# Mutating a minibinder against a DUF4352 protein

The target is a DUF4352 domain-containing protein from Streptosporangiaceae.

Target sequence: QVARIGETITVEGLQNGVHVAVTVTRVIDNATPANQYTKPKVGHRFAAIEITLKNVGQAVYSDSPTYAGTLIDAEGQQYRSTYSDVTEGASFGGAVTIARGDERKGVIVFEVPTSVKLAKLQYGPAIGLQKGEWALF

Starting binder: MRRKVLDELRERGEETAKRIEHKLEVLGMAELAEKVDPRKEDAEELVEDMENAEDDEEFAPFAAKFLKILDLYAVLDQAYKALQAKRKQ

In silico complex, binder last:
């Protein structure tokens, strides 16, 4: 099932006791590169999807949220994230460690052709079987 | 100084990627490991960017991105190690 922006899907990590409540909170359709050297290729733009990750399980959640997210456009094309930074929100860096009960907010950045329309975000633990989906419109 | 940092980062990335590929093979996921290393190409491009950087100001953002990929590799390496250990029980 596909959630809407603001709705939460809880996904399981591979390790016992890892449960993460994931919510897409904001879509930044055209995001601003944070520096002149790490910017989109000609004909491309950055899009950024803001999410929250809450550890609602019993074990520490260690993951790479940037790697864990996939963007899907309106024509079904999939895009993997980039580790580039944007000014509209802080990224998760290369990895996070989220203690039981704690929450993190950050953006996942994608580089897409300027003309595409964003449709969905998929997110699940980097090593795991469960992914949630959110409609971005 | 930049060259020394670059050589260290490249070596760490290559070593970790090899460990991940080996763990996937042991777990019976060799087809996935051979088809998808979604960040090896990105890492190689960053090595070129770091090599071509003219000063620290240009080098630093590329190195920062590369370090994020190394963090990803560490997470994957630990996760597959844990999965491998679980199967032995």

Nothing here is measured: every structure and every effect on binding is a prediction.

## Trial 1: p.Asp37Ala, p.Ile69Val and p.Leu72Ser

How do p.Asp37Ala, p.Ile69Val and p.Leu72Ser affect the starting binder? Favorably: predicted binding improves, and this variant becomes the reference, the best design so far and the basis for further mutations.

On binder helix 4, the smaller Val69 and Ser72 still meet target Tyr83 and Tyr67, respectively. Loop position 37 has no lasting contact either way, but nearby, target Arg80 gains a salt bridge to binder Glu41 and is no longer close to the like charge of binder Arg39. That may help, though no single mutation can take the credit.

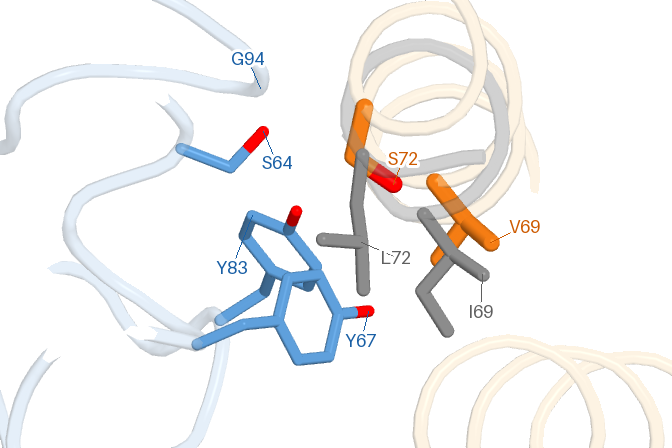
Mutations p.Leu72Ser and p.Ile69Val, with old side chains gray, new ones orange, and target Ser64, Tyr67, Tyr83 and Gly94 blue. Dashes in these pictures mark polar contacts in a single prediction; the discussion ignores those that don't recur across predictions.

## Trial 2: p.Lys88Arg

If the reference acquires p.Lys88Arg, which way does binding move? Probably nowhere; the prediction stays about flat, and the mutation is not kept. This helix 4 position remains positive, and neither side chain steadily reaches the target.

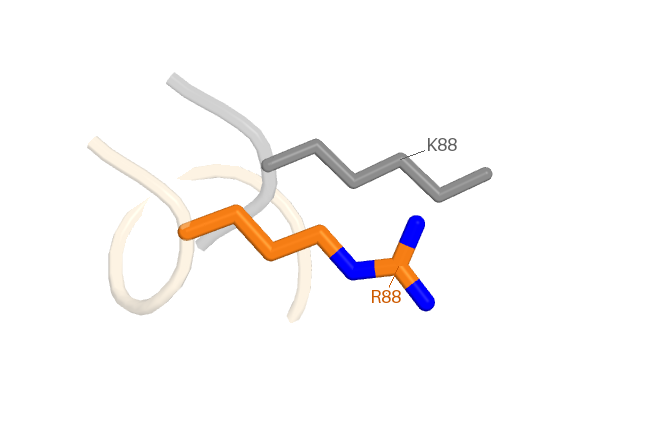
Mutation p.Lys88Arg, with no target residue near enough to draw.

## Trial 3: p.Lys65Glu, p.Lys68Asn and p.Lys86Arg

Does a variant with p.Lys65Glu, p.Lys68Asn and p.Lys86Arg retain less affinity than the reference? Yes, it is predicted to retain far less.

In the reference's helix 4, Lys65 hydrogen-bonds to the backbone of target Tyr83, Lys68 forms a salt bridge with target Asp85, and Lys86 rests against target Asn16. The variant cannot be placed reliably, so its contacts are unknown. Making the binder more negative near the acidic Asp85 is a plausible cause.

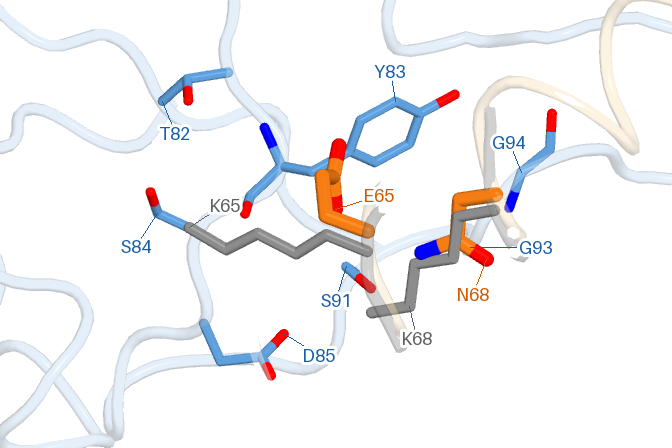
Mutations p.Lys68Asn and p.Lys65Glu laid onto the reference's pose, near target Tyr83, Ser84 and Asp85.

## Trial 4: p.Lys68Arg

Does p.Lys68Arg impair binding? No; predicted binding is left intact, and the reference stays.

Like lysine, binder Arg68 pairs with target Asp85 and lies along Tyr83, Gly93 and Gly94, as suits another long, positive side chain. An added hydrogen bond to the Tyr83 backbone brings no evident benefit.

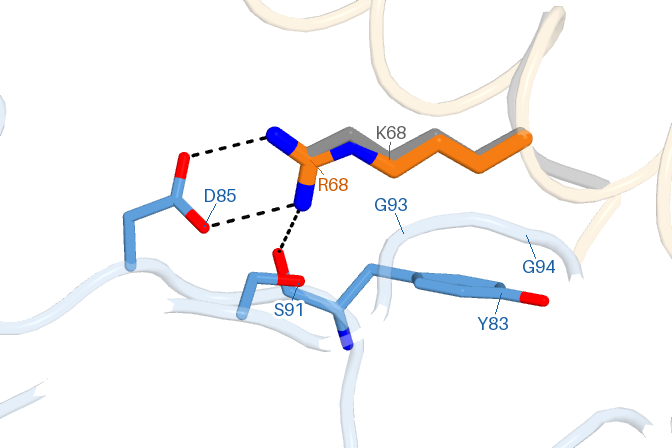
Mutation p.Lys68Arg beside target Tyr83, Asp85, Gly93 and Gly94.

## Trial 5: p.Lys68Met

Does p.Lys68Met make this a weaker binder? No, computed binding is essentially unchanged, and the reference keeps its lysine.

Uncharged Met68 gives up the salt bridge but still covers target Tyr83, Gly93 and Gly94, while binder Lys65 takes over the pairing with target Asp85. The charge at 68 therefore seems dispensable, at least when a neighbor can stand in.

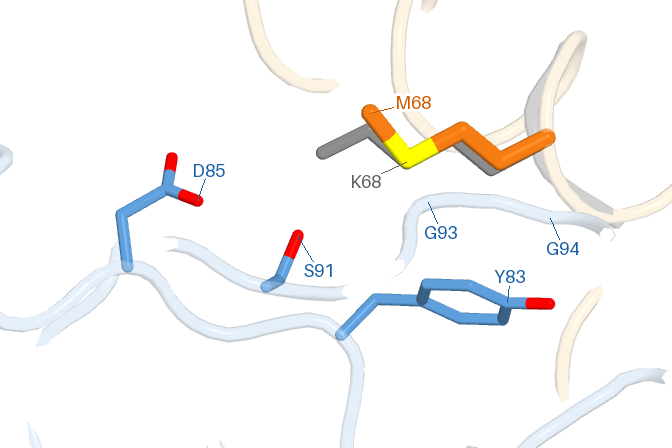
Mutation p.Lys68Met beside target Tyr83, Asp85, Gly93 and Gly94.

## Trial 6: p.Glu57Asp, p.Pro61Ala and p.Lys86His

Do p.Glu57Asp, p.Pro61Ala and p.Lys86His cost us anything? Yes, a great deal of predicted binding is lost.

Early in the reference's helix 4, Glu57 and Pro61 touch target Tyr37 and Asn35, respectively; at its far end, Lys86 meets target Asn16. The variant docks differently, with Ala61 and His86 disengaged and Asp57 hydrogen-bonded to the backbone of target Asn16. The helix ends may help set the binder's orientation.

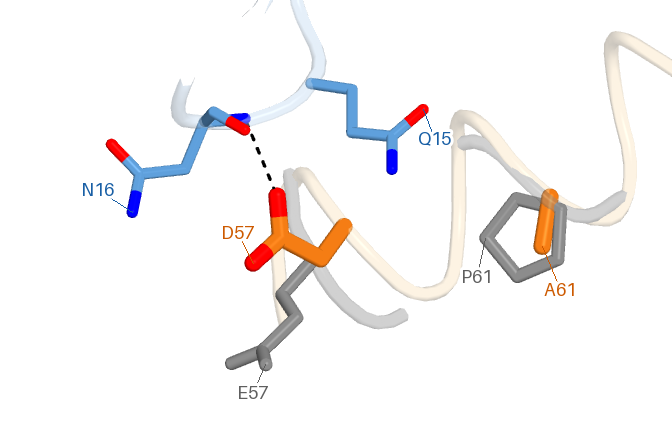
Mutations p.Glu57Asp and p.Pro61Ala near target Gln15 and Asn16, with the old binder laid onto the new pose.

## Trial 7: p.Leu76Ala

What is the effect of p.Leu76Ala? Unfavorable: modelled binding suffers.

Leu76, on binder helix 4, only grazes target Ile127, and alanine loses even that. Contacts shift elsewhere too, and binder Glu41 loses its salt bridge to target Arg80. Leucine's bulk may support the surrounding interface more than its light contact suggests.

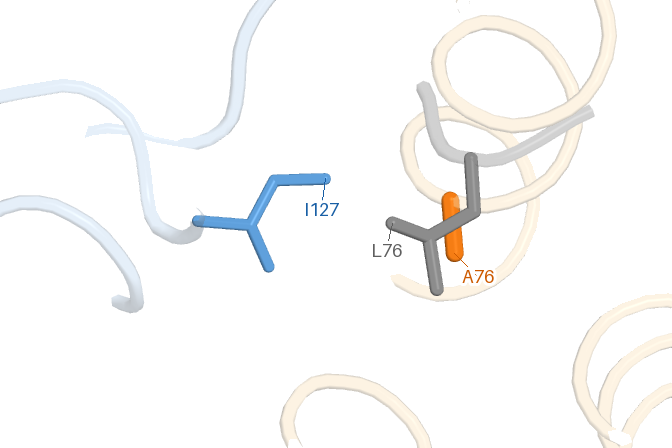
Mutation p.Leu76Ala near target Ile127.

## Trial 8: p.Leu32Pro, p.Arg39Glu and p.Ser72Thr

Suppose the reference takes on p.Leu32Pro, p.Arg39Glu and p.Ser72Thr: where does binding go? Downward, according to the prediction.

In the reference, Leu32 on helix 2 leans on target Ile127, while loop residue Arg39 and Ser72 meet target Tyr67. The variant sits differently, and none of the replacements holds a contact. Proline may disturb the helix, but its effect cannot be separated from the charge reversal or threonine's extra methyl.

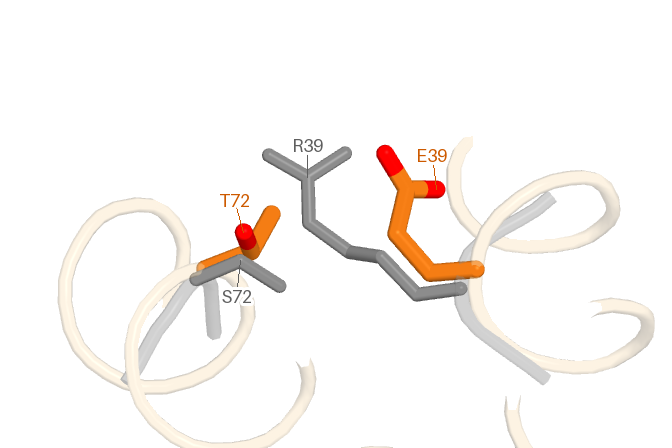
Mutations p.Ser72Thr and p.Arg39Glu, with the old binder laid onto the new pose and no target residue in range.

## Trial 9: p.Glu31Asp, p.Asp42Glu and p.Lys68Leu

Is less affinity retained with p.Glu31Asp, p.Asp42Glu and p.Lys68Leu? Yes, predicted affinity is far lower.

Shortening Glu31 on binder helix 2 removes a faint contact with target Leu129. On helix 3, the longer Glu42 keeps Asp42's salt bridge to target Arg80 but loses its hydrogen bond and packing with target Tyr67. Binder Leu68 keeps lysine's packing without the bridge to target Asp85. Since methionine sheds that bridge harmlessly, its loss alone is an unlikely explanation.

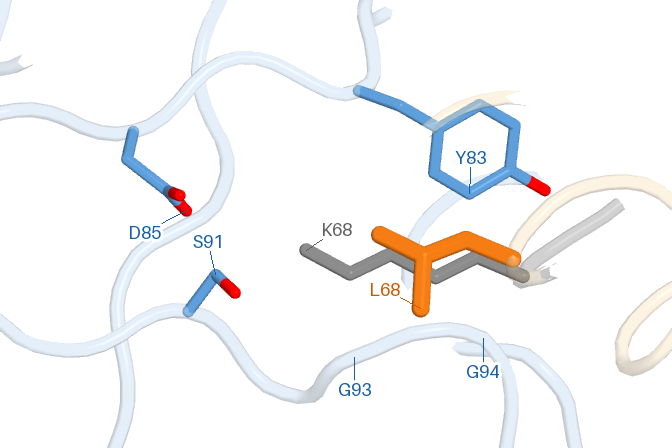
Mutation p.Lys68Leu beside target Tyr83, Asp85, Gly93 and Gly94.

## Trial 10: p.Val69Tyr, p.Asp71His and p.Val75Ser

Do p.Val69Tyr, p.Asp71His and p.Val75Ser impair binding? Yes, predicted binding is severely impaired.

Midway along the reference's helix 4, Val69 meets target Tyr83, Asp71 meets target Gly94, and Val75 nestles against target Ser62, Asp63 and Ser64. No trustworthy arrangement emerges for the variant. The new rings might crowd a close fit, while serine offers less nonpolar surface than valine.

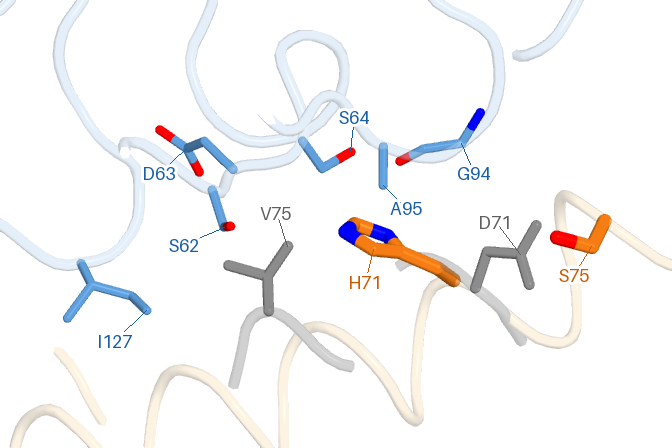
Mutations p.Asp71His and p.Val75Ser with target Ser62, Asp63, Ser64 and Gly94.

## Trial 11: p.Gln78Leu

Does p.Gln78Leu weaken the binder? Yes, it is expected to bind much more weakly.

Gln78 on binder helix 4 hydrogen-bonds to target Ser62. Leucine's side chain cannot, and merely brushes it. Farther away, binder Glu41 and Asp42 lose their polar links to target Arg80 and Tyr67, respectively. As the only mutation here, it suggests that a polar partner for Ser62 helps seat the binder.

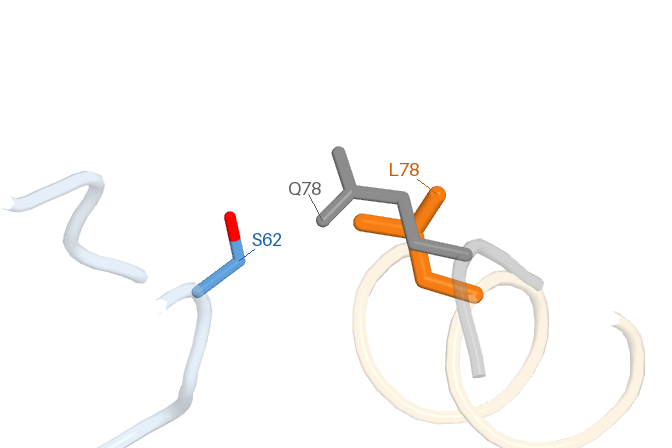
Mutation p.Gln78Leu beside target Ser62.

## Trial 12: p.Glu31Ile

Does p.Glu31Ile carry a cost? Yes, computed binding falls.

Binder Ile31 settles against target Leu129, which glutamate only skims. That looks like a good hydrophobic match, so the contacts do not explain the result.

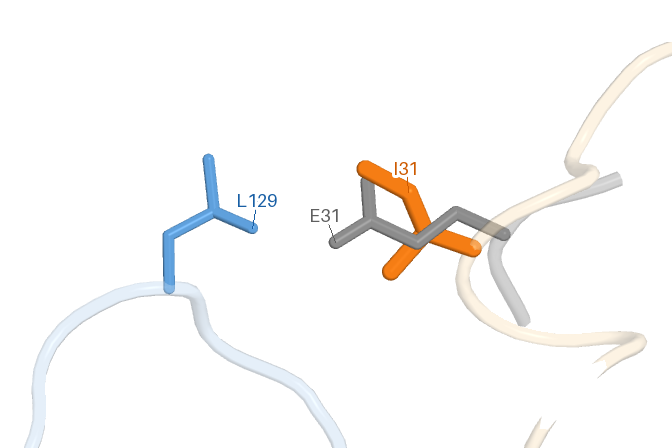
Mutation p.Glu31Ile beside target Leu129.

## Trial 13: p.Thr16Leu

What does p.Thr16Leu do to binding? It is predicted to improve it, and the variant becomes the reference.

Neither residue at this helix 1 position has a stable target contact, so the effect is presumably indirect, perhaps through leucine's greater liking for helices. Binder Lys35 trades a hydrogen bond to the backbone of target Ala126 for bonds to those of Pro125 and Gly128. Binder Val36 now reaches Ala126, while binder Pro38 eases away from target Tyr67 and Arg80.

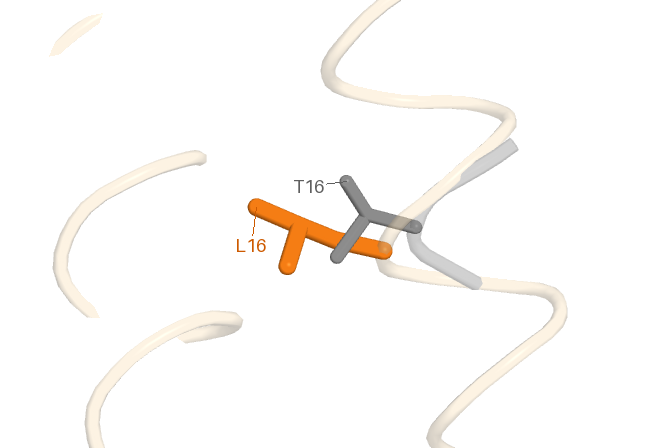
Mutation p.Thr16Leu, with no target residue near enough to draw.

## Trial 14: p.Ala37Phe

If this reference gains p.Ala37Phe, which direction does binding take? Sharply downward, the prediction says.

Ala37 in the binder's loop lightly touches target Tyr67. Phenylalanine finds no steady partner, and the binder docks differently. The original arrangement may lack room for a large ring here.

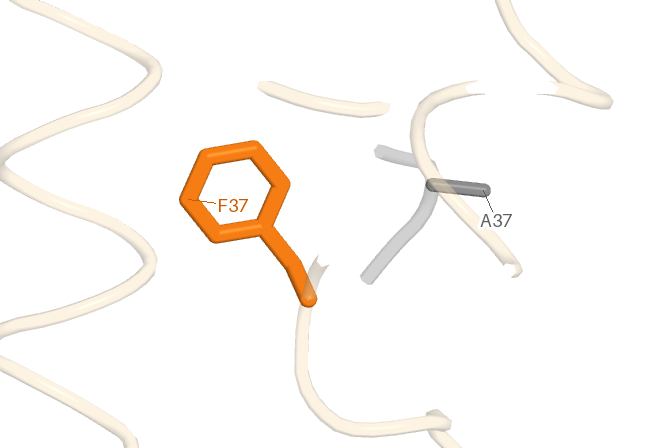
Mutation p.Ala37Phe, with the old binder laid onto the new pose and no target residue in range.

## Trial 15: p.Glu31Ser, p.Lys35Leu and p.Pro38Leu

Does the variant with p.Glu31Ser, p.Lys35Leu and p.Pro38Leu hold less affinity than the reference? Yes, its modelled affinity is lower.

Binder Ser31 lets go of target Leu129. On helix 2, Leu35 touches target Ile127 but cannot make lysine's hydrogen bonds to the target backbone, and binder Leu32 and Val36 lose their hold on Ile127. In the binder's loop, Leu38 presses on target Tyr67 and Arg80, where proline only grazes Tyr67. Gains around that loop apparently fail to offset the losses along helix 2.

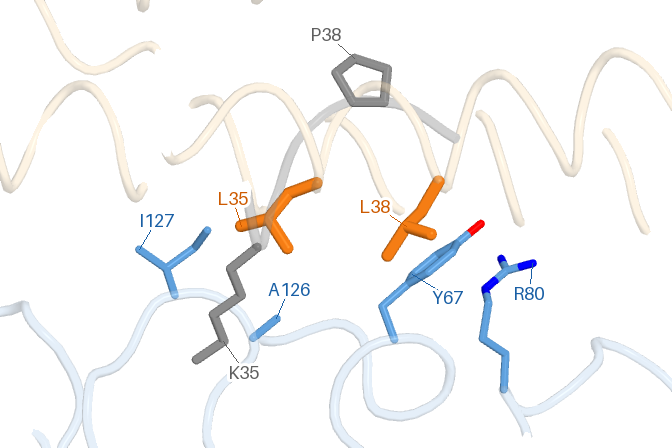
Mutations p.Lys35Leu and p.Pro38Leu near target Tyr67, Arg80, Ala126 and Ile127, with the old binder laid onto the new pose.

## Trial 16: p.Tyr80Leu

Does p.Tyr80Leu impair binding? No, it improves predicted binding and is carried forward.

Both tyrosine and leucine at this helix 4 position rest against target Ile127. The smaller, wholly nonpolar leucine may fit it better, though the contacts alone do not show why.

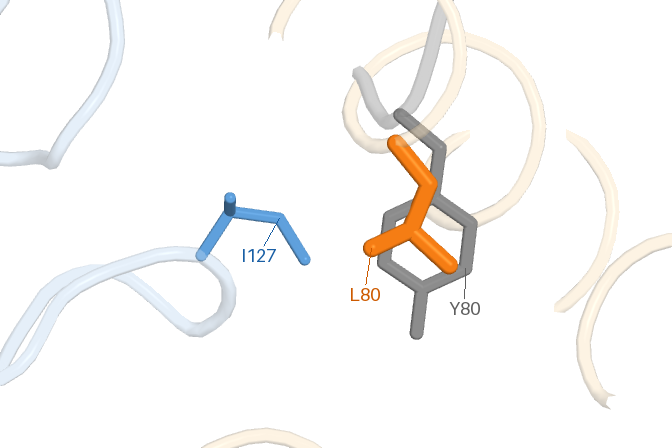
Mutation p.Tyr80Leu beside target Ile127.

## The resulting design

The best design overall carries p.Thr16Leu, p.Asp37Ala, p.Ile69Val, p.Leu72Ser and p.Tyr80Leu. Its interface is modelled with confidence, and it is predicted to bind far better than the start.

Final binder: MRRKVLDELRERGEELAKRIEHKLEVLGMAELAEKVAPRKEDAEELVEDMENAEDDEEFAPFAAKFLKVLDSYAVLDQALKALQAKRKQ

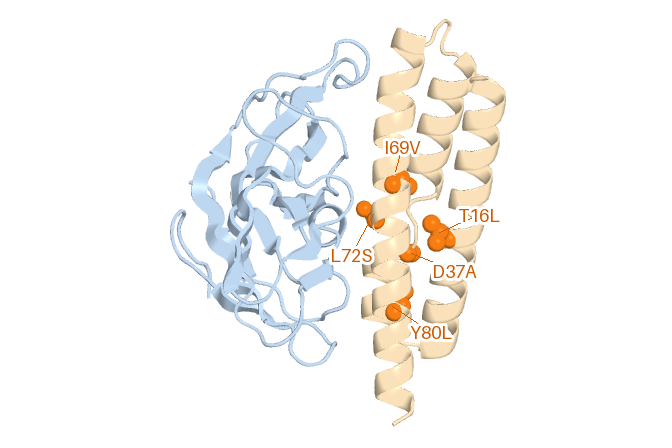
The whole final complex, with the target pale blue, the binder pale orange and side chains that differ from the start as orange spheres.

## What this target wants from a binder

The predictions favor a long helix 4 with compact side chains at its center: Val69 against target Tyr83, Val75 against target Ser62 to Ser64, and Ser72, which in the final model hydrogen-bonds to target Ser64, Tyr83 and the Gly94 backbone. They prefer polar glutamine to leucine at binder position 78, while position 68 accepts long, flexible lysine, arginine or methionine. Toward the helix ends, binder Pro61, Phe62, Lys65 and Lys86 engage target loops, though none is tested alone.

Around target Ile127, the favored surface is aliphatic, built from binder Leu32, Val36, Leu76, Ala79 and Leu80. Polar partners complete the site: binder Lys35 for the backbone of target Pro125 and Gly128, and acidic binder Asp42 for target Arg80. Away from the interface, leucine is preferred to threonine at binder position 16.

The predictions argue against phenylalanine at binder position 37, alanine at 76, leucine at 78 and isoleucine at 31. Less certainly, because the mutations come in groups, they also discourage removing the positive charges at 65 and 68 together, putting rings at 69 and 71, and replacing Leu32 with proline or Lys35 with leucine.